# Reading a nanobody interface on an I-set domain

A tyrosine juts from a β-strand of the target, an immunoglobulin I-set domain-containing protein from Rotaria magnacalcarata. Small strand residues lie beside it, and acidic loops border the site. The binder is a 116-residue nanobody.

Target sequence: MASDEDRIPKFVNIDEQYGSNRADSILFGFEQELKSVTVREGDSARLEAKIRLLSTSSNIQIDRSLLHVEWRLNDTHITSDHNPRYRFNSISEENLYWMDIRLCEQQDEGVYTIYISYDHDRFHDESSAYLFVDSELKKN

Starting binder: QVQLVESGGGLVRTGGSLRLSCAASGSNSRISFVKWYRQAPGLQREWIATIARKGLSFYASSVEGRFTGSRENEETVYLYLNNLEPEDTAVYYCEVRLRGSSESYWGQGTQVTVSS

Predicted structure:
């Protein structure tokens, strides 16, 4: 199910703010982190993550409208408006989030980050991976 | 004009350590990330590491666990080479990508020689 990187979820105790015991915990983090990808110039690439967002207590109900997901390239927020080759997708009920980079170019190489935030940033996490875009011919 | 200065190479015994430095200067010298490569005589240049913001680095399997990158500031990145082996002998290069640019800058390289 989860990758080895997702076996130790981040725990945040919210009991102190809501006056309940630790049985009212929320598990927030990554079940599957981004993985670095190597593609050839002209190929498409996919960066995929699976989040963990669930309550271990009947006292706390998850409100998915409080979940925010942001993608970044080299610490700069990216959207499909900035580059038409980017596509951002999700299957919310599966906690699955991915982006596709179509027809990768050398300038697409870099560090991609998915930043997740729940409940006004009280819970947050991020996962980063490197996209290496390989040229057929290398010059000095 | 952006200028890139590499330093920190040298001669070291097997098991020794070195710290390589990659520093950018000039009017637009804020580093987005630094890629480190090495090239031994007669071989192709090999990517070995990418150092981005603090706490965020990626490594080739050949150096993972032995080499560690760190960000000193917006203009300087270090690569710590630990537990060096003779196979690590090469000229080490950094390629700097600046913030807000797709343009890269290369250093002239710094020699690392590991003796037995």
């Amino acid at each position: 199910m989860a990758s080895d990187e997702d076996r130790i979820p981040k725990f945040v105790n919210i009991d102190e703010q809501y006056g309940s015991n630790r049985a009212d915990s929320i598990l927030f983090g990554f079940e599957q982190e981004l993985k670095s990808v190597t593609v050839r110039e002209g190929d498409s690439a996919r960066l995929e993550a699976k989040i963990r967002l669930l309550s271990t207590s009947s006292n706390i109900q998850i409100d998915r409208s409080l979940l925010h997901v942001e993608w970044r390239l080299n610490d700069t927020h990216i959207t499909s408006d900035h580059n038409p080759r980017y596509r951002f997708n999700s299957i919310s009920e599966e906690n699955l989030y991915w982006m596709d980079i179509r027809l990768c170019e050398q300038q697409d190489e870099g560090v991609y980050t998915i930043y997740i935030s729940y409940d006004h940033d009280r819970f947050h996490d991020e996962s980063s991976a490197y996209l290496f875009v390989d040229s057929e011919l290398k010059k000095n | 004009q952006v200028q890139l200065v590499e330093s920190g190479g040298g001669l070291v015994r097997t098991g020794g350590s070195l710290r390589l430095s990659c520093a950018a200067s000039g009017s637009n010298s804020r580093i987005s990330f630094v890629k480190w490569y090495r090239q031994a005589p007669g071989l192709q240049r090999e990517w070995i590491a990418t150092i981005a913001r603090k706490g965020l680095s990626f490594y080739a399997s050949s150096v993972e666990g032995r080499f560690t990158g760190s960000r000193e500031n917006e203009e300087t990145v270090y690569l710590y080479l630990n537990n060096l082996e003779p196979e690590d002998t090469a000229v080490y290069y950094c390629e700097v990508r600046l913030r807000g640019s797709s343009e890269s800058y290369w250093g002239q390289g710094t020699q690392v020689t590991v003796s037995s």

All structures and binding outcomes here are computed predictions, not assay results. Numbering runs sequentially along each chain and follows no antibody scheme. Each variant is made from, and compared with, the template: the best design so far.

## CDR1, CDR2 and the target's strands

The first variant combines p.Ser32Asn, p.Phe33Lys and p.Phe58Gln. In the template, binder Ser32 grazes target Asn74, Phe33 covers target Gly110, and Phe58 rests on target Ala129 and Tyr130. The variant is predicted to perform worse. It has no reliable placement, so its contacts are unknown, though losing both rings may cost nonpolar packing.

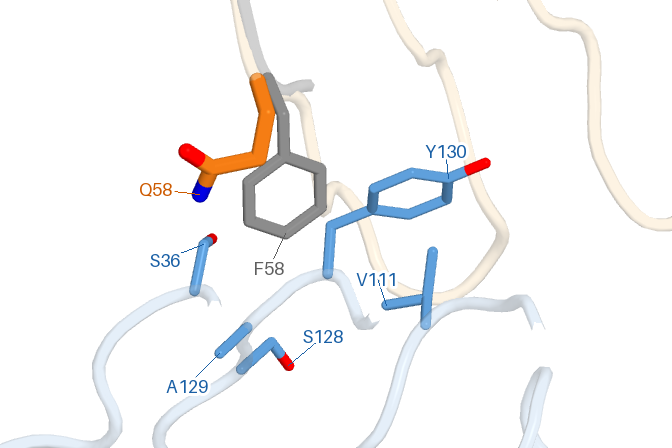
The p.Phe58Gln swap near target Ala129 and Tyr130, with the old side chain gray, the new one orange and target residues blue. Throughout, dashed lines are the polar contacts of just the one model drawn; the text goes by what most predictions agree on, which may be fewer bonds.

Next come p.Ala52Met, p.Arg53His and p.Leu56His. Binder Ala52 brushes target Val111, Arg53 forms salt bridges with target Asp75 and Glu126, and Leu56 lies against target Val111 and Ser128. Predicted binding goes down. The docking is uncertain, and no single swap can be blamed.

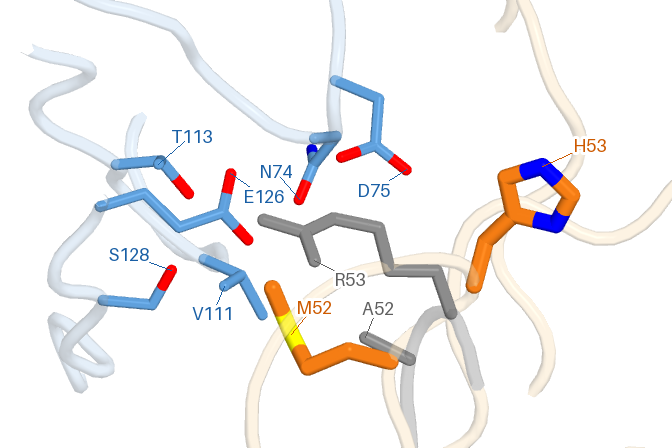
The p.Arg53His and p.Ala52Met swaps near target Asp75, Val111 and Glu126.

The swaps p.Phe33Met, p.Ala52Pro and p.Phe58Tyr alter residues facing target Gly110, Val111 and the Ala129–Tyr130 pair, respectively. With these installed, the binder is expected to prove inferior. No dependable complex emerges; proline may distort CDR2.

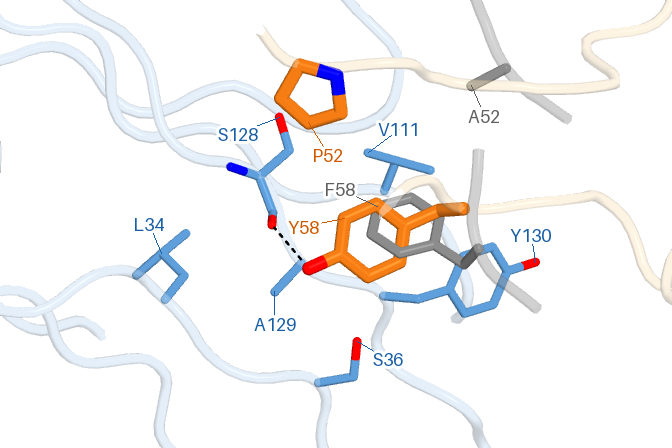
The p.Phe58Tyr and p.Ala52Pro swaps near target Val111 and Tyr130.

Another variant, with p.Phe33Ser, p.Leu56Asn and p.Phe58Leu, changes the side chains covering target Gly110, Val111 and Ser128 through Tyr130. The computed verdict is worsened binding. Its position is unresolved, but smaller or more polar residues plausibly cover these strands less well.

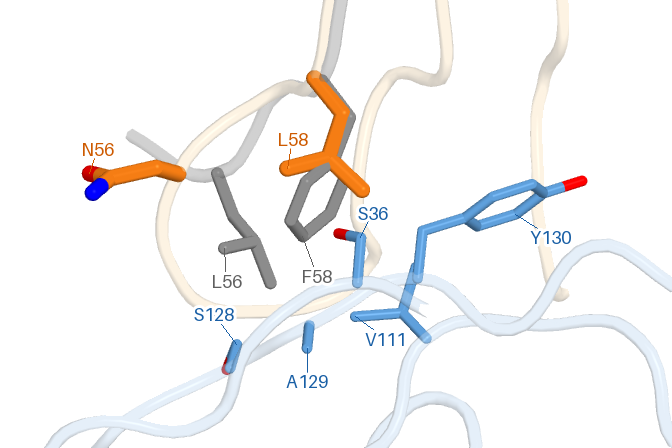
The p.Phe58Leu and p.Leu56Asn swaps near target Val111, Ser128 and Tyr130.

## The acidic rim

Binder Lys35 pairs with target Glu109, while binder Thr50 and Phe58 meet target Tyr130. With p.Lys35Glu, p.Thr50Pro and p.Phe58Tyr, predicted affinity falls. There is no trustworthy pose to inspect, although glutamate facing glutamate suggests repulsion, and proline could disrupt the binder's strand.

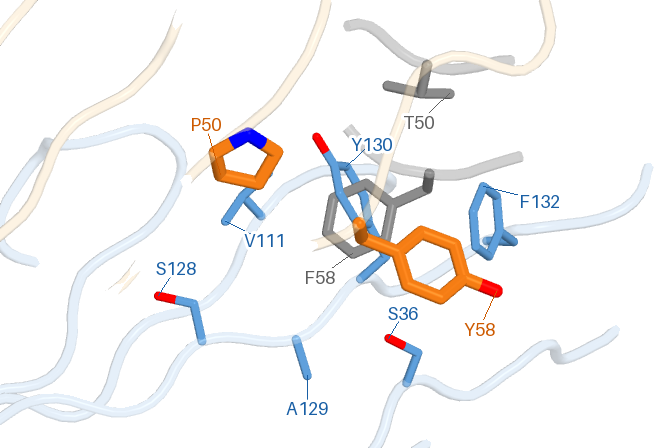
The p.Phe58Tyr and p.Thr50Pro swaps near target Tyr130 and Phe132.

The swaps p.Phe33Trp, p.Arg53Lys and p.Phe58Thr replace the rings on target Gly110 and Tyr130 and the arginine bridging target Asp75 and Glu126. In the model, this variant performs worse than the template. Its placement is uncertain; keeping a positive charge at binder position 53 is apparently not enough.

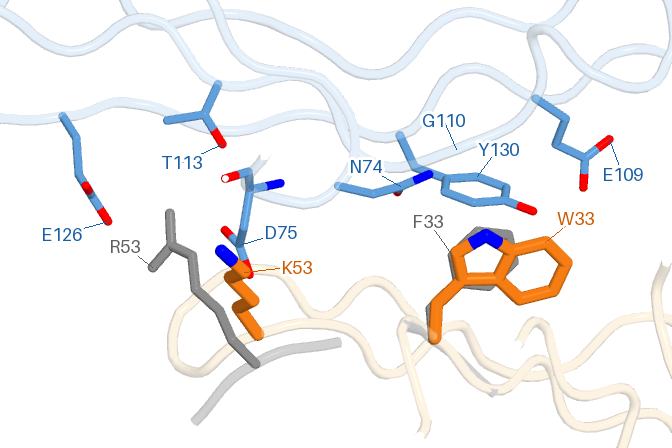
The p.Arg53Lys and p.Phe33Trp swaps near target Asp75, Gly110 and Glu126.

Now p.Phe33Trp joins p.Leu56Gln and p.Arg99Tyr. The old residues touch target Gly110, Val111 and Ser128, with binder Arg99 salt-bridged to target Asp75. Computed binding is down. No clear binding mode appears; tryptophan may be too bulky over the glycine, but it is never tested alone.

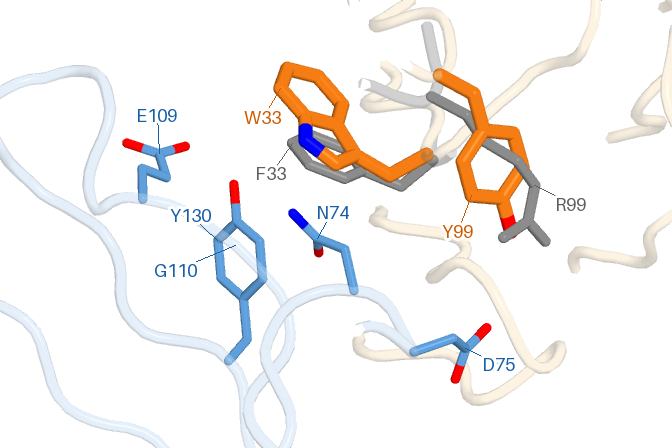
The p.Phe33Trp and p.Arg99Tyr swaps near target Asp75 and Gly110.

The trio p.Ser32Ala, p.Phe58His and p.Arg99Gln alters a glancing contact with target Asn74, the packing against Ala129 and Tyr130, and a salt bridge to Asp75. This binder is predicted to prove superior and becomes the template.

Binder Ala32 now sits against target Asn74, Gln99 hydrogen-bonds to target Asp75, and His58 only skims target Ser36 and Tyr130. Binder Phe33 gains packing against target Glu109, whose backbone accepts a hydrogen bond from binder Arg97. Closer seating on the rim may explain the gain, which belongs to the swaps jointly.

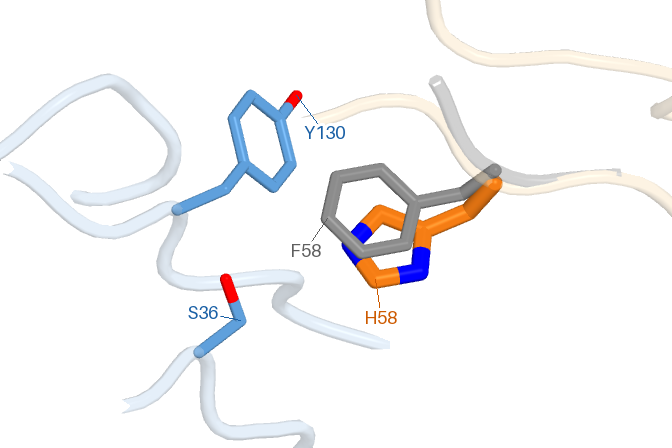
The p.Phe58His swap near target Ser36 and Tyr130.

Onto this template go p.Val34Ala, p.Arg53Ile and p.Gln99Arg. Binder Val34 has no lasting target contact, Gln99 bonds to target Asp75, and Arg53 engages target Asp75, Glu126, Val111 and Ser128. The predicted verdict is greatly improved binding, and all three swaps carry forward.

Binder Ile53 nestles against target Asn74 and Val111, and Arg99 regains its salt bridge to target Asp75. Binder Lys54 newly reaches target Asp75 and Val111, and binder Ala52 meets target Tyr130. The loop seems to divide the labor, with isoleucine packing while lysine pairs with the acids. Contacts reveal no role for binder Ala34.

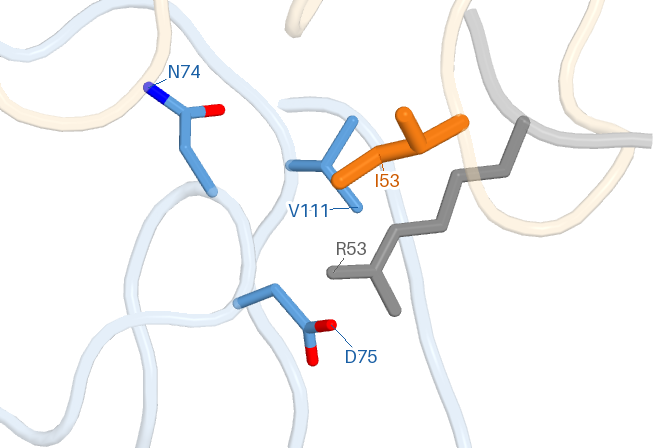
The p.Arg53Ile swap near target Asn74, Asp75 and Val111.

## The CDR2 tip

The swaps p.Ala52Ile, p.Ile53Gln and p.Ser102Gln replace residues touching, respectively, target Tyr130, Asn74 with Val111, and, faintly, Gln107. Predicted affinity drops steeply. The binder shifts: Ile52 still meets target Tyr130, but Gln53 disengages and Lys54 loses its salt bridges and contact with target Val111. New contacts from binder Gln102 to target Leu73 and from binder Gly100 to the target Asn74 backbone apparently cannot offset a dislodged tip.

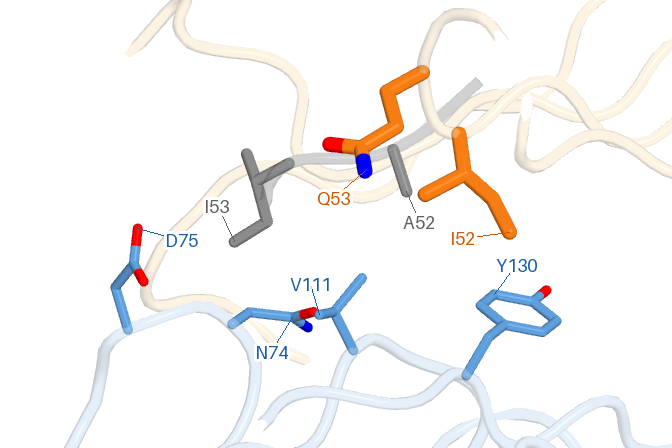
The p.Ala52Ile and p.Ile53Gln swaps near target Asn74, Val111 and Tyr130.

Next are p.Ile53Val, p.Lys54Asn and p.Arg99Tyr. Binder Ile53 touches target Asn74 and Val111, Lys54 bridges target Asp75 and Glu126, and Arg99 shares that aspartate. The variant is predicted to perform far worse. In a shifted pose, binder Val53 keeps target Val111, Tyr99 leans on target Asn74 and Asp75, and Gly100 bonds to the target backbone. Binder Asn54 makes no stable contact, and Leu56 loses much of its strand packing. Lost charge pairing is a likely contributor.

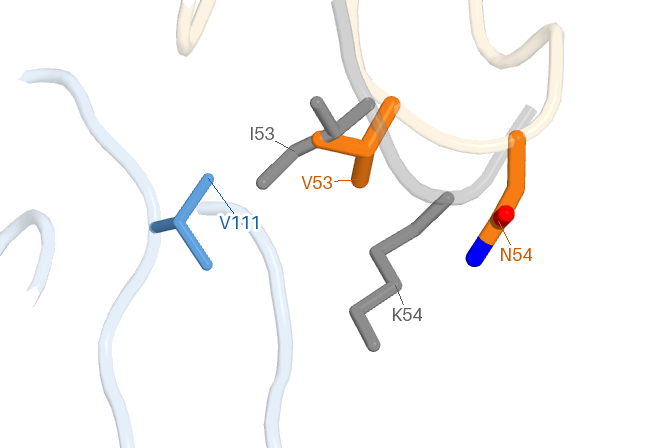
The p.Lys54Asn and p.Ile53Val swaps near target Val111.

The same packing residue and salt-bridging pair change in p.Ile53Asn, p.Lys54Pro and p.Arg99His. Modelled binding is sharply down. The binder cannot be placed reliably, perhaps because it surrenders hydrophobic packing and positive charge together.

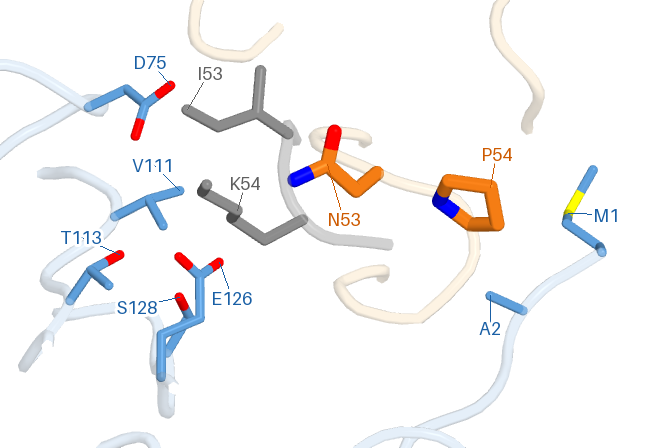
The p.Lys54Pro and p.Ile53Asn swaps near target Asp75, Val111 and Glu126.

## Around target Tyr130 and Glu109

Binder Phe33 spans target Glu109, Gly110 and Tyr130, Ile53 meets target Asn74 and Val111, and Leu56 covers target Val111 and Ser128 through Tyr130. With p.Phe33Val, p.Ile53Leu and p.Leu56Tyr installed, the binder is expected to be inferior. Its Leu53 and Tyr56 keep the old partners, and Tyr56 adds hydrogen bonds to the target backbone. However, binder Val33 hardly reaches the surface and Lys35 loses packing against target Glu109, losses that may outweigh the added bonds.

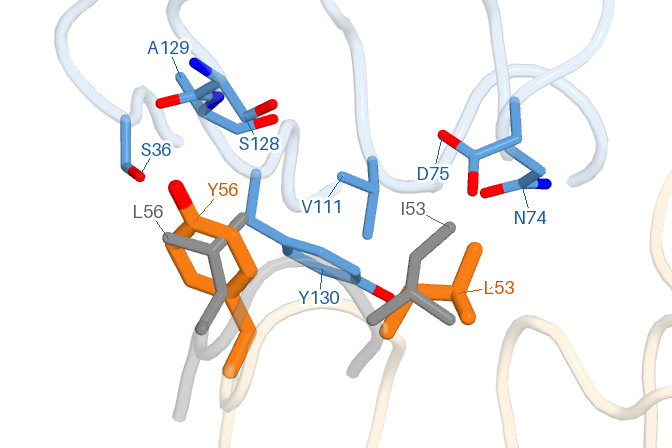
The p.Leu56Tyr and p.Ile53Leu swaps near target Val111, Ser128 and Ala129.

The swaps p.Ala32Glu, p.Phe33Tyr and p.Leu56Tyr alter the alanine on target Asn74 and the same phenylalanine and leucine flanking target Tyr130. The computed verdict is weaker binding. The binder slides, its Tyr56 hydrogen-bonding to target Thr38 while its Lys54 loses target Asp75. Binder Glu32 lands near that aspartate, so repulsion may contribute.

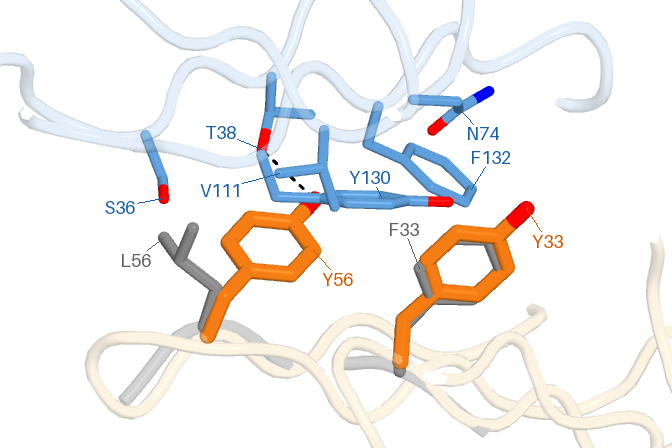
The p.Leu56Tyr and p.Phe33Tyr swaps near target Thr38, Val111 and Tyr130.

With p.Lys35Ile, p.His58Leu and p.Ser102Arg, the affected contacts are a salt bridge to target Glu109, packing against Phe132 and a light touch on Gln107. Predicted affinity falls. Binder Leu58 meets target Tyr130 and Phe132, but Ile35 scarcely reaches target Glu109, and Arg102 approaches target Arg85. Poorer charge matching is the likely cost.

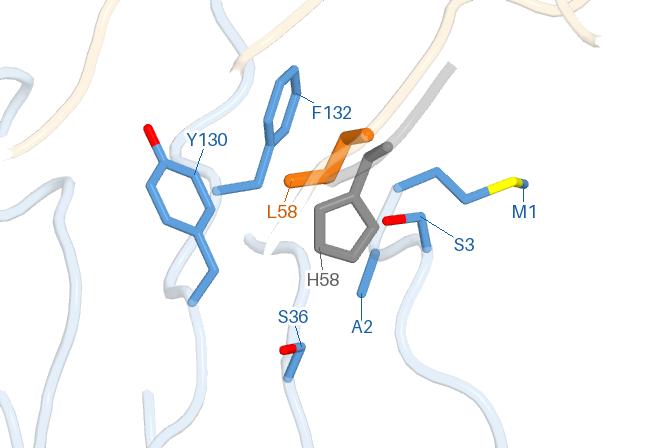
The p.His58Leu swap near target Tyr130 and Phe132.

The swaps p.Ala32Ser, p.Leu56Ile and p.His58Phe change residues resting on target Asn74, the strands around Val111, and Phe132. This variant is predicted to perform worse. Binder Ser32 and Ile56 keep the same partners, Phe58 meets target Ser36 and Tyr130, and Arg97 loses its hydrogen bond to the target Gln107 backbone. These modest differences do not clearly explain the result.

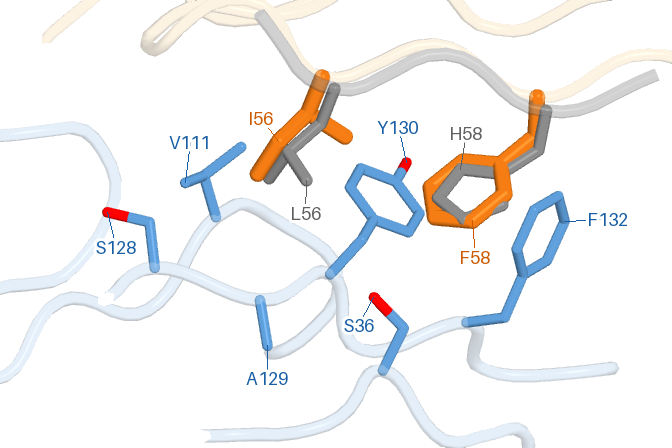
The p.Leu56Ile and p.His58Phe swaps near target Ser36, Tyr130 and Phe132.

## The whole interface

The best design carries p.Ser32Ala, p.Val34Ala, p.Arg53Ile and p.Phe58His, with Arg99 restored. It is predicted to bind far better than the start, through a confidently modelled interface.

Final binder: QVQLVESGGGLVRTGGSLRLSCAASGSNSRIAFAKWYRQAPGLQREWIATIAIKGLSHYASSVEGRFTGSRENEETVYLYLNNLEPEDTAVYYCEVRLRGSSESYWGQGTQVTVSS

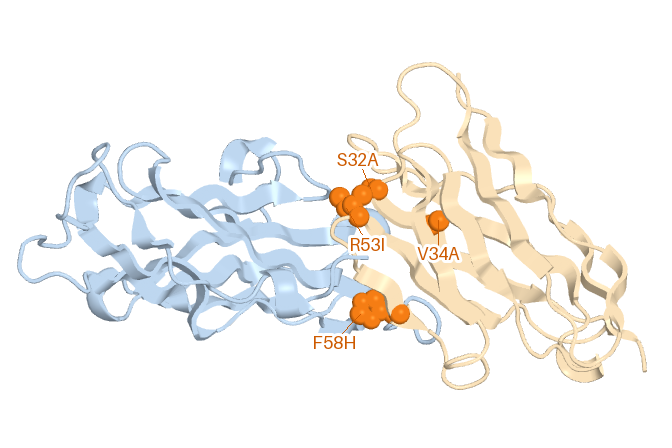
The final complex, with the target pale blue, the binder pale orange and side chains that differ from the start as orange spheres.

Because the swaps come in groups, preferences at single positions remain inferences. The predictions favor positive binder residues along the acidic rim: Lys35 for target Glu109, Lys54 for target Asp75 and Glu126, and Arg99 for target Asp75, with Arg97 hydrogen-bonding to the target backbone around Gln107.

Within that rim, they favor an aromatic Phe33 and aliphatic Ile53 and Leu56 on the binder, covering target Gly110, Val111 and Tyr130. Small binder residues at 32, 50 and 52 complete the fit, with His58 beside target Phe132. They disfavor combinations that put acids opposite the rim, arginine near target Arg85, proline in CDR2 or small polar residues in place of the hydrophobic ones.